Q: An arginine, on a loop just after a proline, a glycine and a glutamine, is the landmark of this site. The target is the C-terminal cupin domain of a bacterial type II phosphomannose isomerase, and the binder is an antibody Fv.

Target: MSSSHEDRPWGSFDVLVDASHTKVKRLTVNPGQRLSLQSHKLRDEHWVVVAGTAEVTLDDETLVLSYGQHVYVRRGAKHRIACKGDSQLEIIEVQTGDGFPEEDIVRYSDDYHRAG

Starting Fv: VH: EVQLQESGPSLVKPSQTLSLTCSVTGDSVSKQQWSWIRKFPGNKLEYMGYINPNGKTFYHPSLKSRISITRDTSKNQHYLQLSSVTTEDTATYYCANTALSYWGEGTLVTVSA VL: DIVLTQSPATLSVTPGDSVSLSCRASQSVDEFLHWYQQKSHESPRLLIKYTSDSMSGIPSRFSGSGSGTDFTLSINSVETEDFGMYFCQQDSELHLTFGGGTKLEIK

Co-folded model of the target and the binder:
Amino acid sequence: MSSSHEDRPWGSFDVLVDASHTKVKRLTVNPGQRLSLQSHKLRDEHWVVVAGTAEVTLDDETLVLSYGQHVYVRRGAKHRIACKGDSQLEIIEVQTGDGFPEEDIVRYSDDYHRAG
Amino acid sequence: EVQLQESGPSLVKPSQTLSLTCSVTGDSVSKQQWSWIRKFPGNKLEYMGYINPNGKTFYHPSLKSRISITRDTSKNQHYLQLSSVTTEDTATYYCANTALSYWGEGTLVTVSA
Amino acid sequence: DIVLTQSPATLSVTPGDSVSLSCRASQSVDEFLHWYQQKSHESPRLLIKYTSDSMSGIPSRFSGSGSGTDFTLSINSVETEDFGMYFCQQDSELHLTFGGGTKLEIK
Repeated sequence: MSSSHEDRPWGSFDVLVDASHTKVKRLTVNPGQRLSLQSHKLRDEHWVVVAGTAEVTLDDETLVLSYGQHVYVRRGAKHRIACKGDSQLEIIEVQTGDGFPEEDIVRYSDDYHRAG
Repeated sequence: EVQLQESGPSLVKPSQTLSLTCSVTGDSVSKQQWSWIRKFPGNKLEYMGYINPNGKTFYHPSLKSRISITRDTSKNQHYLQLSSVTTEDTATYYCANTALSYWGEGTLVTVSA
Repeated sequence: DIVLTQSPATLSVTPGDSVSLSCRASQSVDEFLHWYQQKSHESPRLLIKYTSDSMSGIPSRFSGSGSGTDFTLSINSVETEDFGMYFCQQDSELHLTFGGGTKLEIK
């Protein structure tokens, strides 16, 4: 098993598994931070909250996930993870599907204008 | 509620090391990323850097040779050291949380001969 | 470095006026543009996060808009407590930067 670590303004992630059939990441999201809204067409993602609380945008829904809860992100769905509360959010993300290239990611910067 | 308080000397001579303490209450210093920011005369804000929960640091490139951010988890404090100061380092220094949503009161440090 | 250019440098207004403060980024920062208010002798106060998300307790007269490189903070019907400095800040990259600020002052 190999791992790597990358820092981001919102926190960090570790790649725990990087294989042809799956990629597994641990995402750490700091309080008050969120990732970009995005979608991808080649992969599904499975998110399990292992610390803290997540606010998840999934298409038109907003979900709040606590320790041990999970969500399935199907291909094509618009999604975003945000850390809710005062403690770091930690999510184990399992990627499955037809491949995991970075060019598969679509980011929605203009979607920030949706009604709040 | 998270509260932050800067402390340290208000006057430092050129070429010396500026040392400041940020005391944290309402959260553990080891659970978040903690930042230092300074405000120069003339209202220019500069992000100086951070220390994250695993102890790794990030520093503004222009400060990298002179800055050190550290922490003491037993005292729930984090620290800024800035070496070889000049009068251009005169500023109000703030500590803040990851989101920059909680800021300390700030402490003015004047560098003067 | 991502440079944030705020304009105007100073706005002199009468309470009740509506104003817009501009922040322009040297490259796209997506949604990762935030607004702060700093009154005399106070610490910066986060008003708007992620372009348009108002923080809890911020009066509804404050709103943010924009995308990519061009962002606006709007204050509808300025009140006397609103005078002070306003800064934009980006965190699309690890090297966080602030704008030069706009001073909102009484006419």

How does the Fv meet that arginine?

A: The arginine is Arg34, and it forms salt bridges with VL Glu31 and VL Asp53 while VL Tyr50 lies against it. All structures and changes in binding here come from computation, not measurement. Numbering is sequential along each chain, and residues without a VH or VL label belong to the target.

Q: How does VL p.Tyr50Arg, in CDR-L2, compare with the starting design in predicted affinity?

A: It falls far short. The tyrosine rests against Arg34 and hydrogen-bonds to the backbone of Gly32 and Arg34, whereas the mutant has no reliable docking position. Losing the ring and placing a positive charge beside Arg34 probably both hurt.

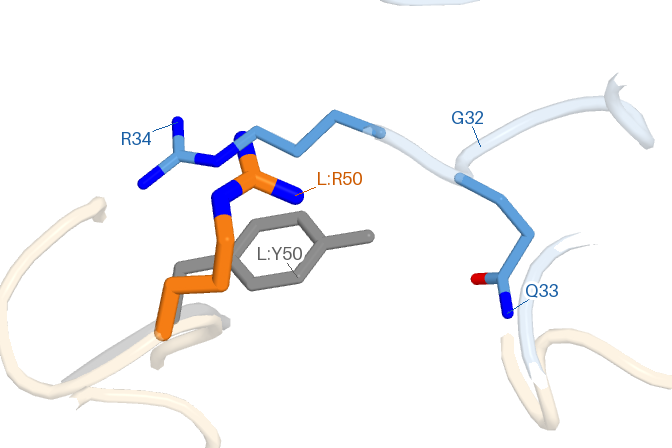
VL p.Tyr50Arg is overlaid on the earlier pose near Gly32, Gln33 and Arg34, with the old side chain gray, the new one orange and target residues blue. Dashes in these pictures mark polar contacts in a single prediction; the text follows the consensus of the predictions, so the two can differ.

Q: After VL p.Asp91Glu, in CDR-L3, does the Fv bind more or less avidly?

A: Apparently neither; predicted binding is about unchanged. The aspartate only grazes Pro9 and Gln33. The longer glutamate reaches Pro9 and hydrogen-bonds to Gln33, but to no clear benefit, so the starting design remains the running best.

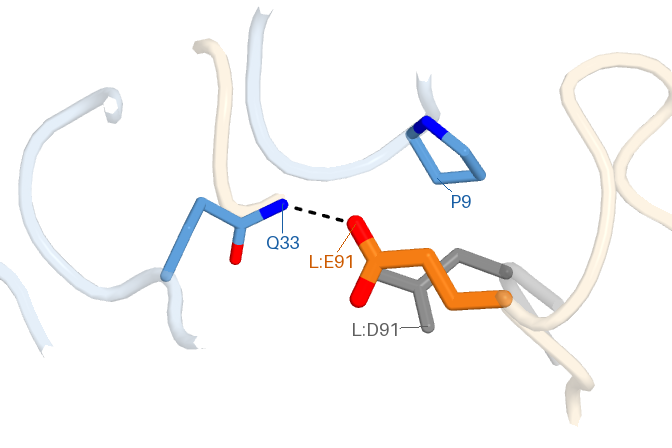
VL p.Asp91Glu is shown with Pro9 and Gln33.

Q: Would VH p.Pro53Leu with VL p.Asp30Tyr bind more weakly than the running best, or more strongly?

A: Much more weakly, by prediction. VH Pro53, in CDR-H2, touches Gln88, and VL Asp30, in CDR-L1, skims Ser109. With both replaced, no trustworthy pose emerges. Either the lost proline rigidity or the bulky tyrosine could be responsible.

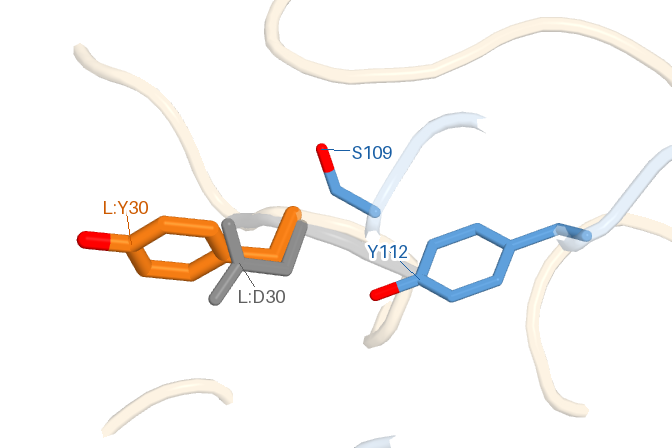
VL p.Asp30Tyr is overlaid on the earlier pose near Ser109 and Tyr112.

Q: Would VH p.Asn52Trp, in CDR-H2, be preferred over the running best?

A: Yes, it is predicted to bind far better, and becomes the running best. The asparagine makes no lasting contact, while the broad indole lies against Asp7, Arg8 and Gly11, plausibly covering surface the small side chain cannot reach. VH Phe58 also meets Asp7, and VH Gln32 and VL Lys49 gain hydrogen bonds to the backbone of Asp86 and Gly32, respectively.

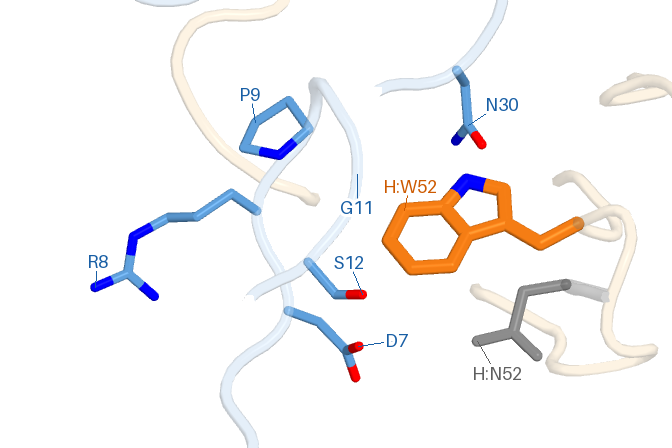
VH p.Asn52Trp is shown with Asp7, Arg8, Pro9, Gly11, Ser12 and Asn30.

Q: How does VH p.Tyr50Phe with VL p.Asp30Glu compare with the running best?

A: Its predicted affinity is lower. VL Glu30 gains a hydrogen bond to Ser36 and a salt bridge to Arg107, residues the aspartate only brushes. However, VH Trp52 slips off Arg8 and Gly11, and VH Pro53 off Gln88. Neither ring at VH position 50 steadily touches the target, so any effect from that part of CDR-H2 is probably indirect.

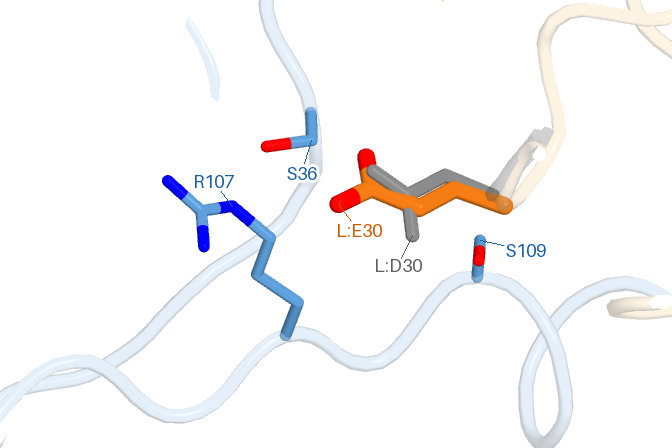
VL p.Asp30Glu is shown with Ser36, Arg107 and Ser109.

Q: After VH p.Asn54Lys, in CDR-H2, is binding more or less avid?

A: Much less avid, the prediction says. Neither side chain holds on to the target, so direct contacts do not explain it. The interface does shift: VH Thr98 gains Asn30 and Gln33, while VH Gln32 loses Asp86 and VH Phe58 loses Asp7. The asparagine may help shape its loop.

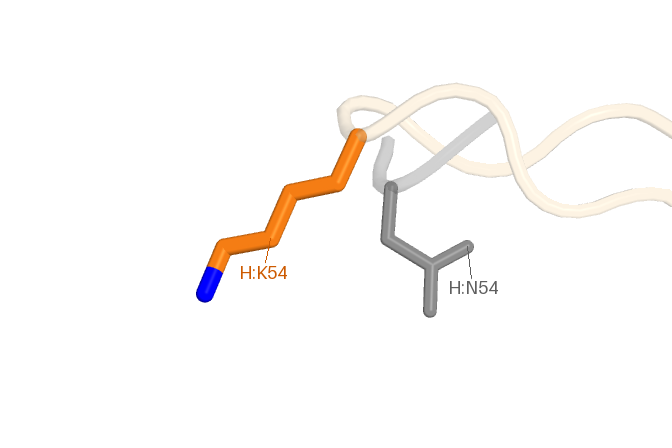
VH p.Asn54Lys is shown with no target residue near enough to draw.

Q: Would VL p.Asp30Glu alone bind more weakly or more strongly?

A: Probably neither; the two are predicted to be roughly equal, and the running best stands. The glutamate hydrogen-bonds to Ser36, this time without the Arg107 salt bridge. That suggests the earlier pair's loss involves removing the VH Tyr50 hydroxyl.

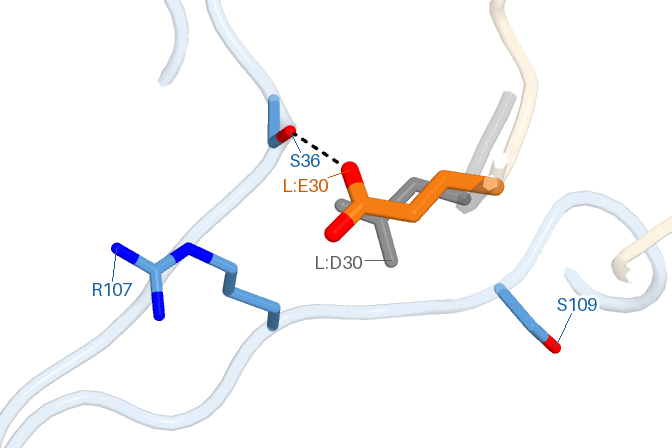
VL p.Asp30Glu is shown beside Ser36, Arg107 and Ser109.

Q: Would VH p.Phe58Leu with VL p.Thr51Arg be preferred?

A: No, the running best is predicted to bind better. In CDR-H2, the leucine keeps the Asp7 contact. In CDR-L2, the arginine forms a salt bridge with Asp111 where the threonine has no regular partner. But VH Trp52 trades Arg8 for Ser12, and VH Gln32 lets go of Asp86. The new bridge may not repay that rearrangement, though neither mutation can be blamed alone.

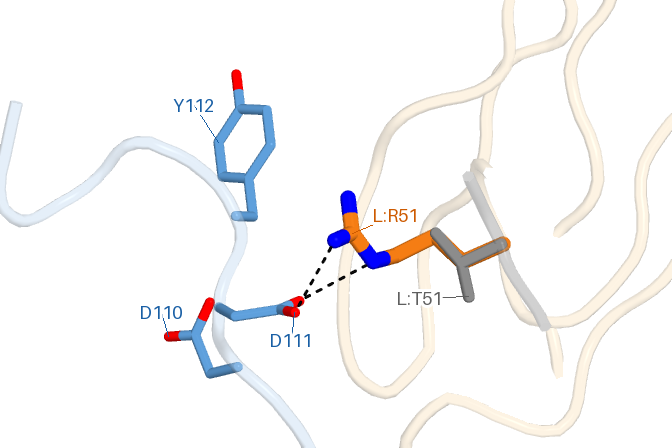
VL p.Thr51Arg is shown with Asp110, Asp111 and Tyr112.

Q: How does VL p.Asp30Glu with VL p.Asp91Glu compare in affinity?

A: It outperforms the running best in the prediction and takes its place. Each glutamate keeps the charge and adds reach, turning glancing contacts into hydrogen bonds: VL Glu30 to Ser36, and VL Glu91 to Gln33. VH Pro53 leaves Gln88. Each mutation looks neutral singly, although VL Glu91 appears alone only without VH Trp52, so the credit cannot be divided.

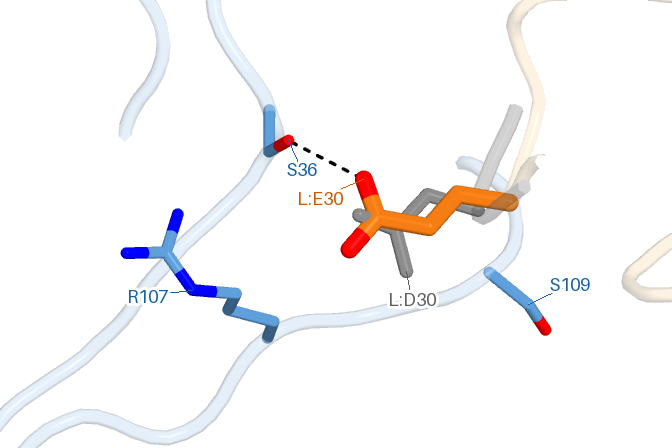
VL p.Asp30Glu is shown near Ser36, Arg107 and Ser109.

Q: After VH p.Thr98Ser with VL p.Glu93Asp, is binding more or less avid?

A: Less avid, as modelled. VH position 98, in CDR-H3, has no persistent contact with either side chain, and VL position 93, in CDR-L3, only skims Pro9 either way. A few contacts even appear elsewhere, so the contacts leave this loss unexplained.

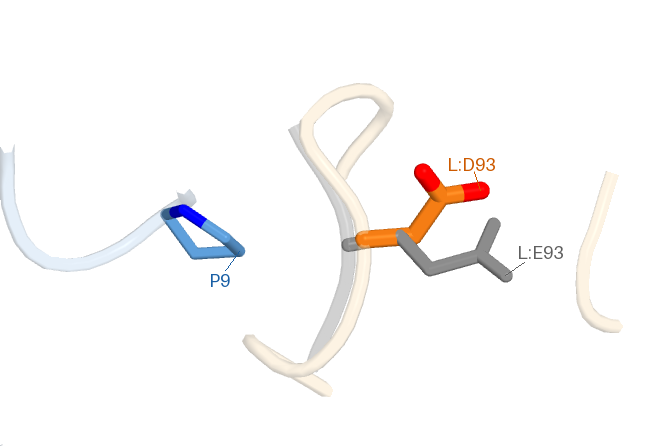
VL p.Glu93Asp is shown with Pro9.

Q: Would VH p.Gln32Lys with VH p.Leu100Phe bind more weakly or more strongly?

A: More strongly, by prediction, making it the running best. In CDR-H1, the lysine keeps the Pro31 contact and replaces a hydrogen bond to the Asp86 backbone with a salt bridge to its side chain. In CDR-H3, the phenylalanine covers Gly32 as well as Pro31, where the leucine meets only Pro31. A flat ring suits such exposed backbone, but either mutation could supply the gain. VL Glu30 loses its bond to Ser36.

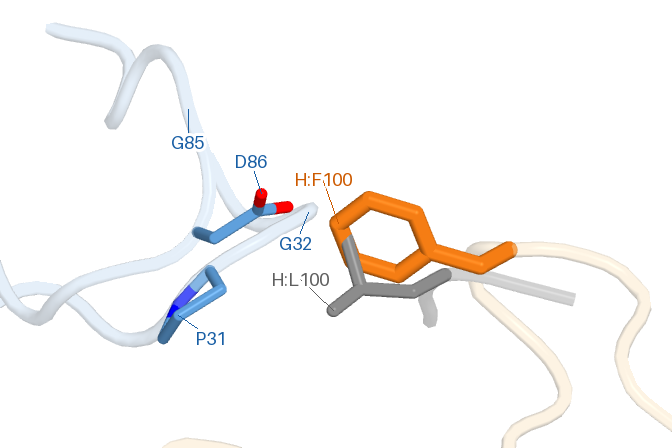
VH p.Leu100Phe is shown with Pro31, Gly32, Gly85 and Asp86.

Q: Would VH p.Phe58Asp with VL p.Glu30Asp be preferred?

A: No, the running best is predicted to bind far better, and the mutant finds no dependable pose. VH Phe58 lies against Asp7, while VL Glu30 only brushes Ser36 and Arg107. Earlier designs dock with VL Asp30, so suspicion falls on swapping a ring for a negative charge beside Asp7, though that mutation is not isolated.

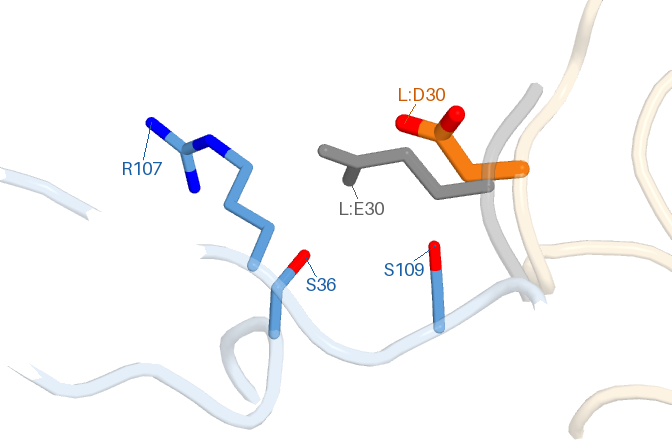
VL p.Glu30Asp is shown with Ser36, Arg107 and Ser109.

Q: How does VH p.Trp52Thr compare with the running best?

A: Its predicted affinity falls far short. The tryptophan covers Asp7 and Gly11, but threonine, like the original asparagine, makes no stable contact. VH Lys32 also loses its salt bridge and VH Phe100 leaves Pro31, despite some new VL contacts. The large ring seems to help seat the whole VH side.

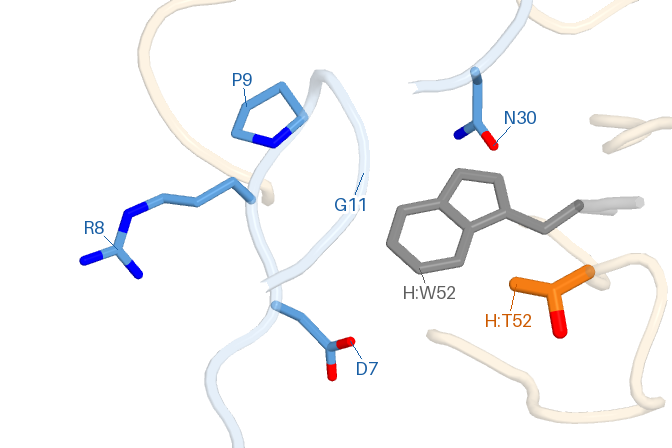
VH p.Trp52Thr is shown with Asp7, Arg8, Pro9, Gly11 and Asn30.

Q: After VH p.Lys32Asn with VL p.Asp53Thr, is binding more or less avid?

A: Far less avid, in the model. VH Lys32 loses its salt bridge to Asp86, and VL Asp53, in CDR-L2, loses its bridge to Arg34. The neutral replacements hardly reach those partners. Lost charge pairing is the likely cause, with each mutation's share unknown.

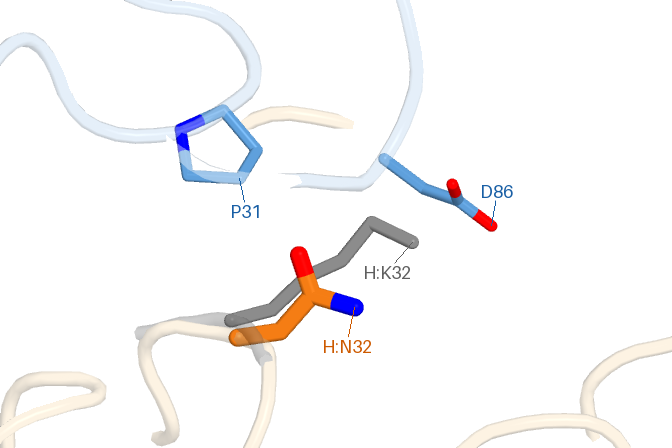
VH p.Lys32Asn is shown with Pro31 and Asp86.

Q: Would VH p.Phe100Lys bind more weakly or more strongly?

A: More weakly, the prediction indicates. The lysine forms a salt bridge with Asp86, and VH Asp27 no longer sits close to that like charge, but the cover over Pro31 and Gly32 is gone. With VH Lys32 available to pair with Asp86, nonpolar contact seems worth more here than another charge.

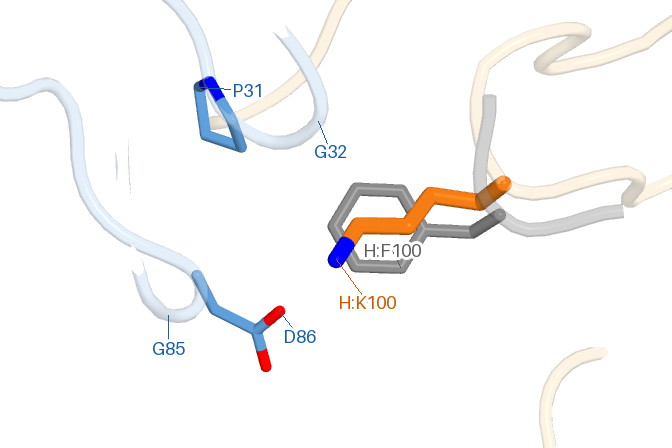
VH p.Phe100Lys is shown with Pro31, Gly32, Gly85 and Asp86.

Q: Would VH p.Pro53Val be preferred?

A: No, the running best is predicted to bind far better. The proline rests against Asn30 and Gln88, whereas valine only grazes Gln88, and VH Lys32 loosens against Pro31 and Asp86. Proline may hold CDR-H2 in shape, which would also fit the earlier mutant with leucine here.

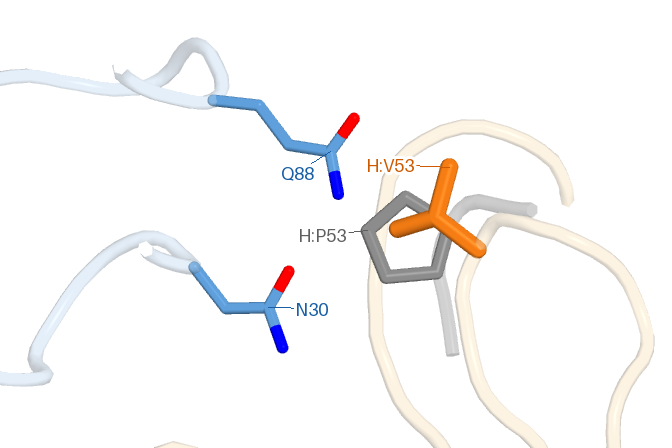
VH p.Pro53Val is shown with Asn30 and Gln88.

Q: Which design is best overall?

A: The one carrying VH p.Gln32Lys, p.Asn52Trp and p.Leu100Phe with VL p.Asp30Glu and p.Asp91Glu. It is predicted to bind far better than the start, with a confidently modelled interface.

Final Fv: VH: EVQLQESGPSLVKPSQTLSLTCSVTGDSVSKKQWSWIRKFPGNKLEYMGYIWPNGKTFYHPSLKSRISITRDTSKNQHYLQLSSVTTEDTATYYCANTAFSYWGEGTLVTVSA VL: DIVLTQSPATLSVTPGDSVSLSCRASQSVEEFLHWYQQKSHESPRLLIKYTSDSMSGIPSRFSGSGSGTDFTLSINSVETEDFGMYFCQQESELHLTFGGGTKLEIK

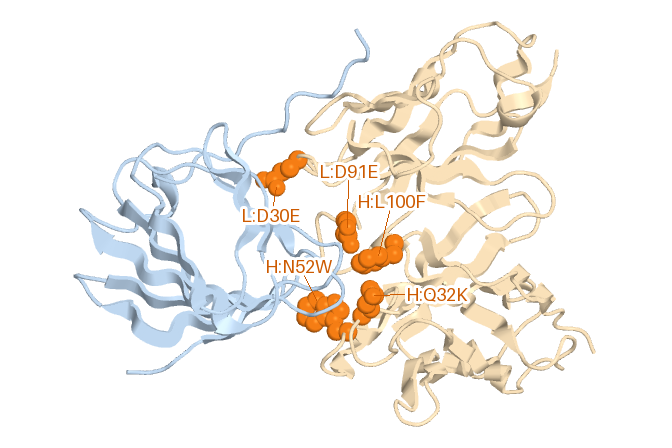
The whole final complex is shown with the target pale blue, the binder pale orange and the side chains that differ from the start as orange spheres.

Q: What does this target want from a binder?

A: The predictions favor aromatic rings against its loops: VL Tyr50 at Arg34, VH Trp52 over Asp7 and Gly11, and VH Phe100 over Pro31 and Gly32. They favor opposite charges around these, with VL Glu31 pairing with Arg34 and Arg80, VL Asp53 with Arg34, VH Lys32 with Asp86, and VH Lys56 with Asp7. Glutamates at VL positions 30 and 91 are favored as a pair. In CDR-H2, they favor keeping VH Pro53 and VH Asn54, and probably VH Tyr50 and VH Phe58.

They disfavor a small side chain at VH position 52, a positive charge facing Arg34 and, less certainly, a negative one facing Asp7. They also weigh against gaining a salt bridge at the expense of an established ring contact.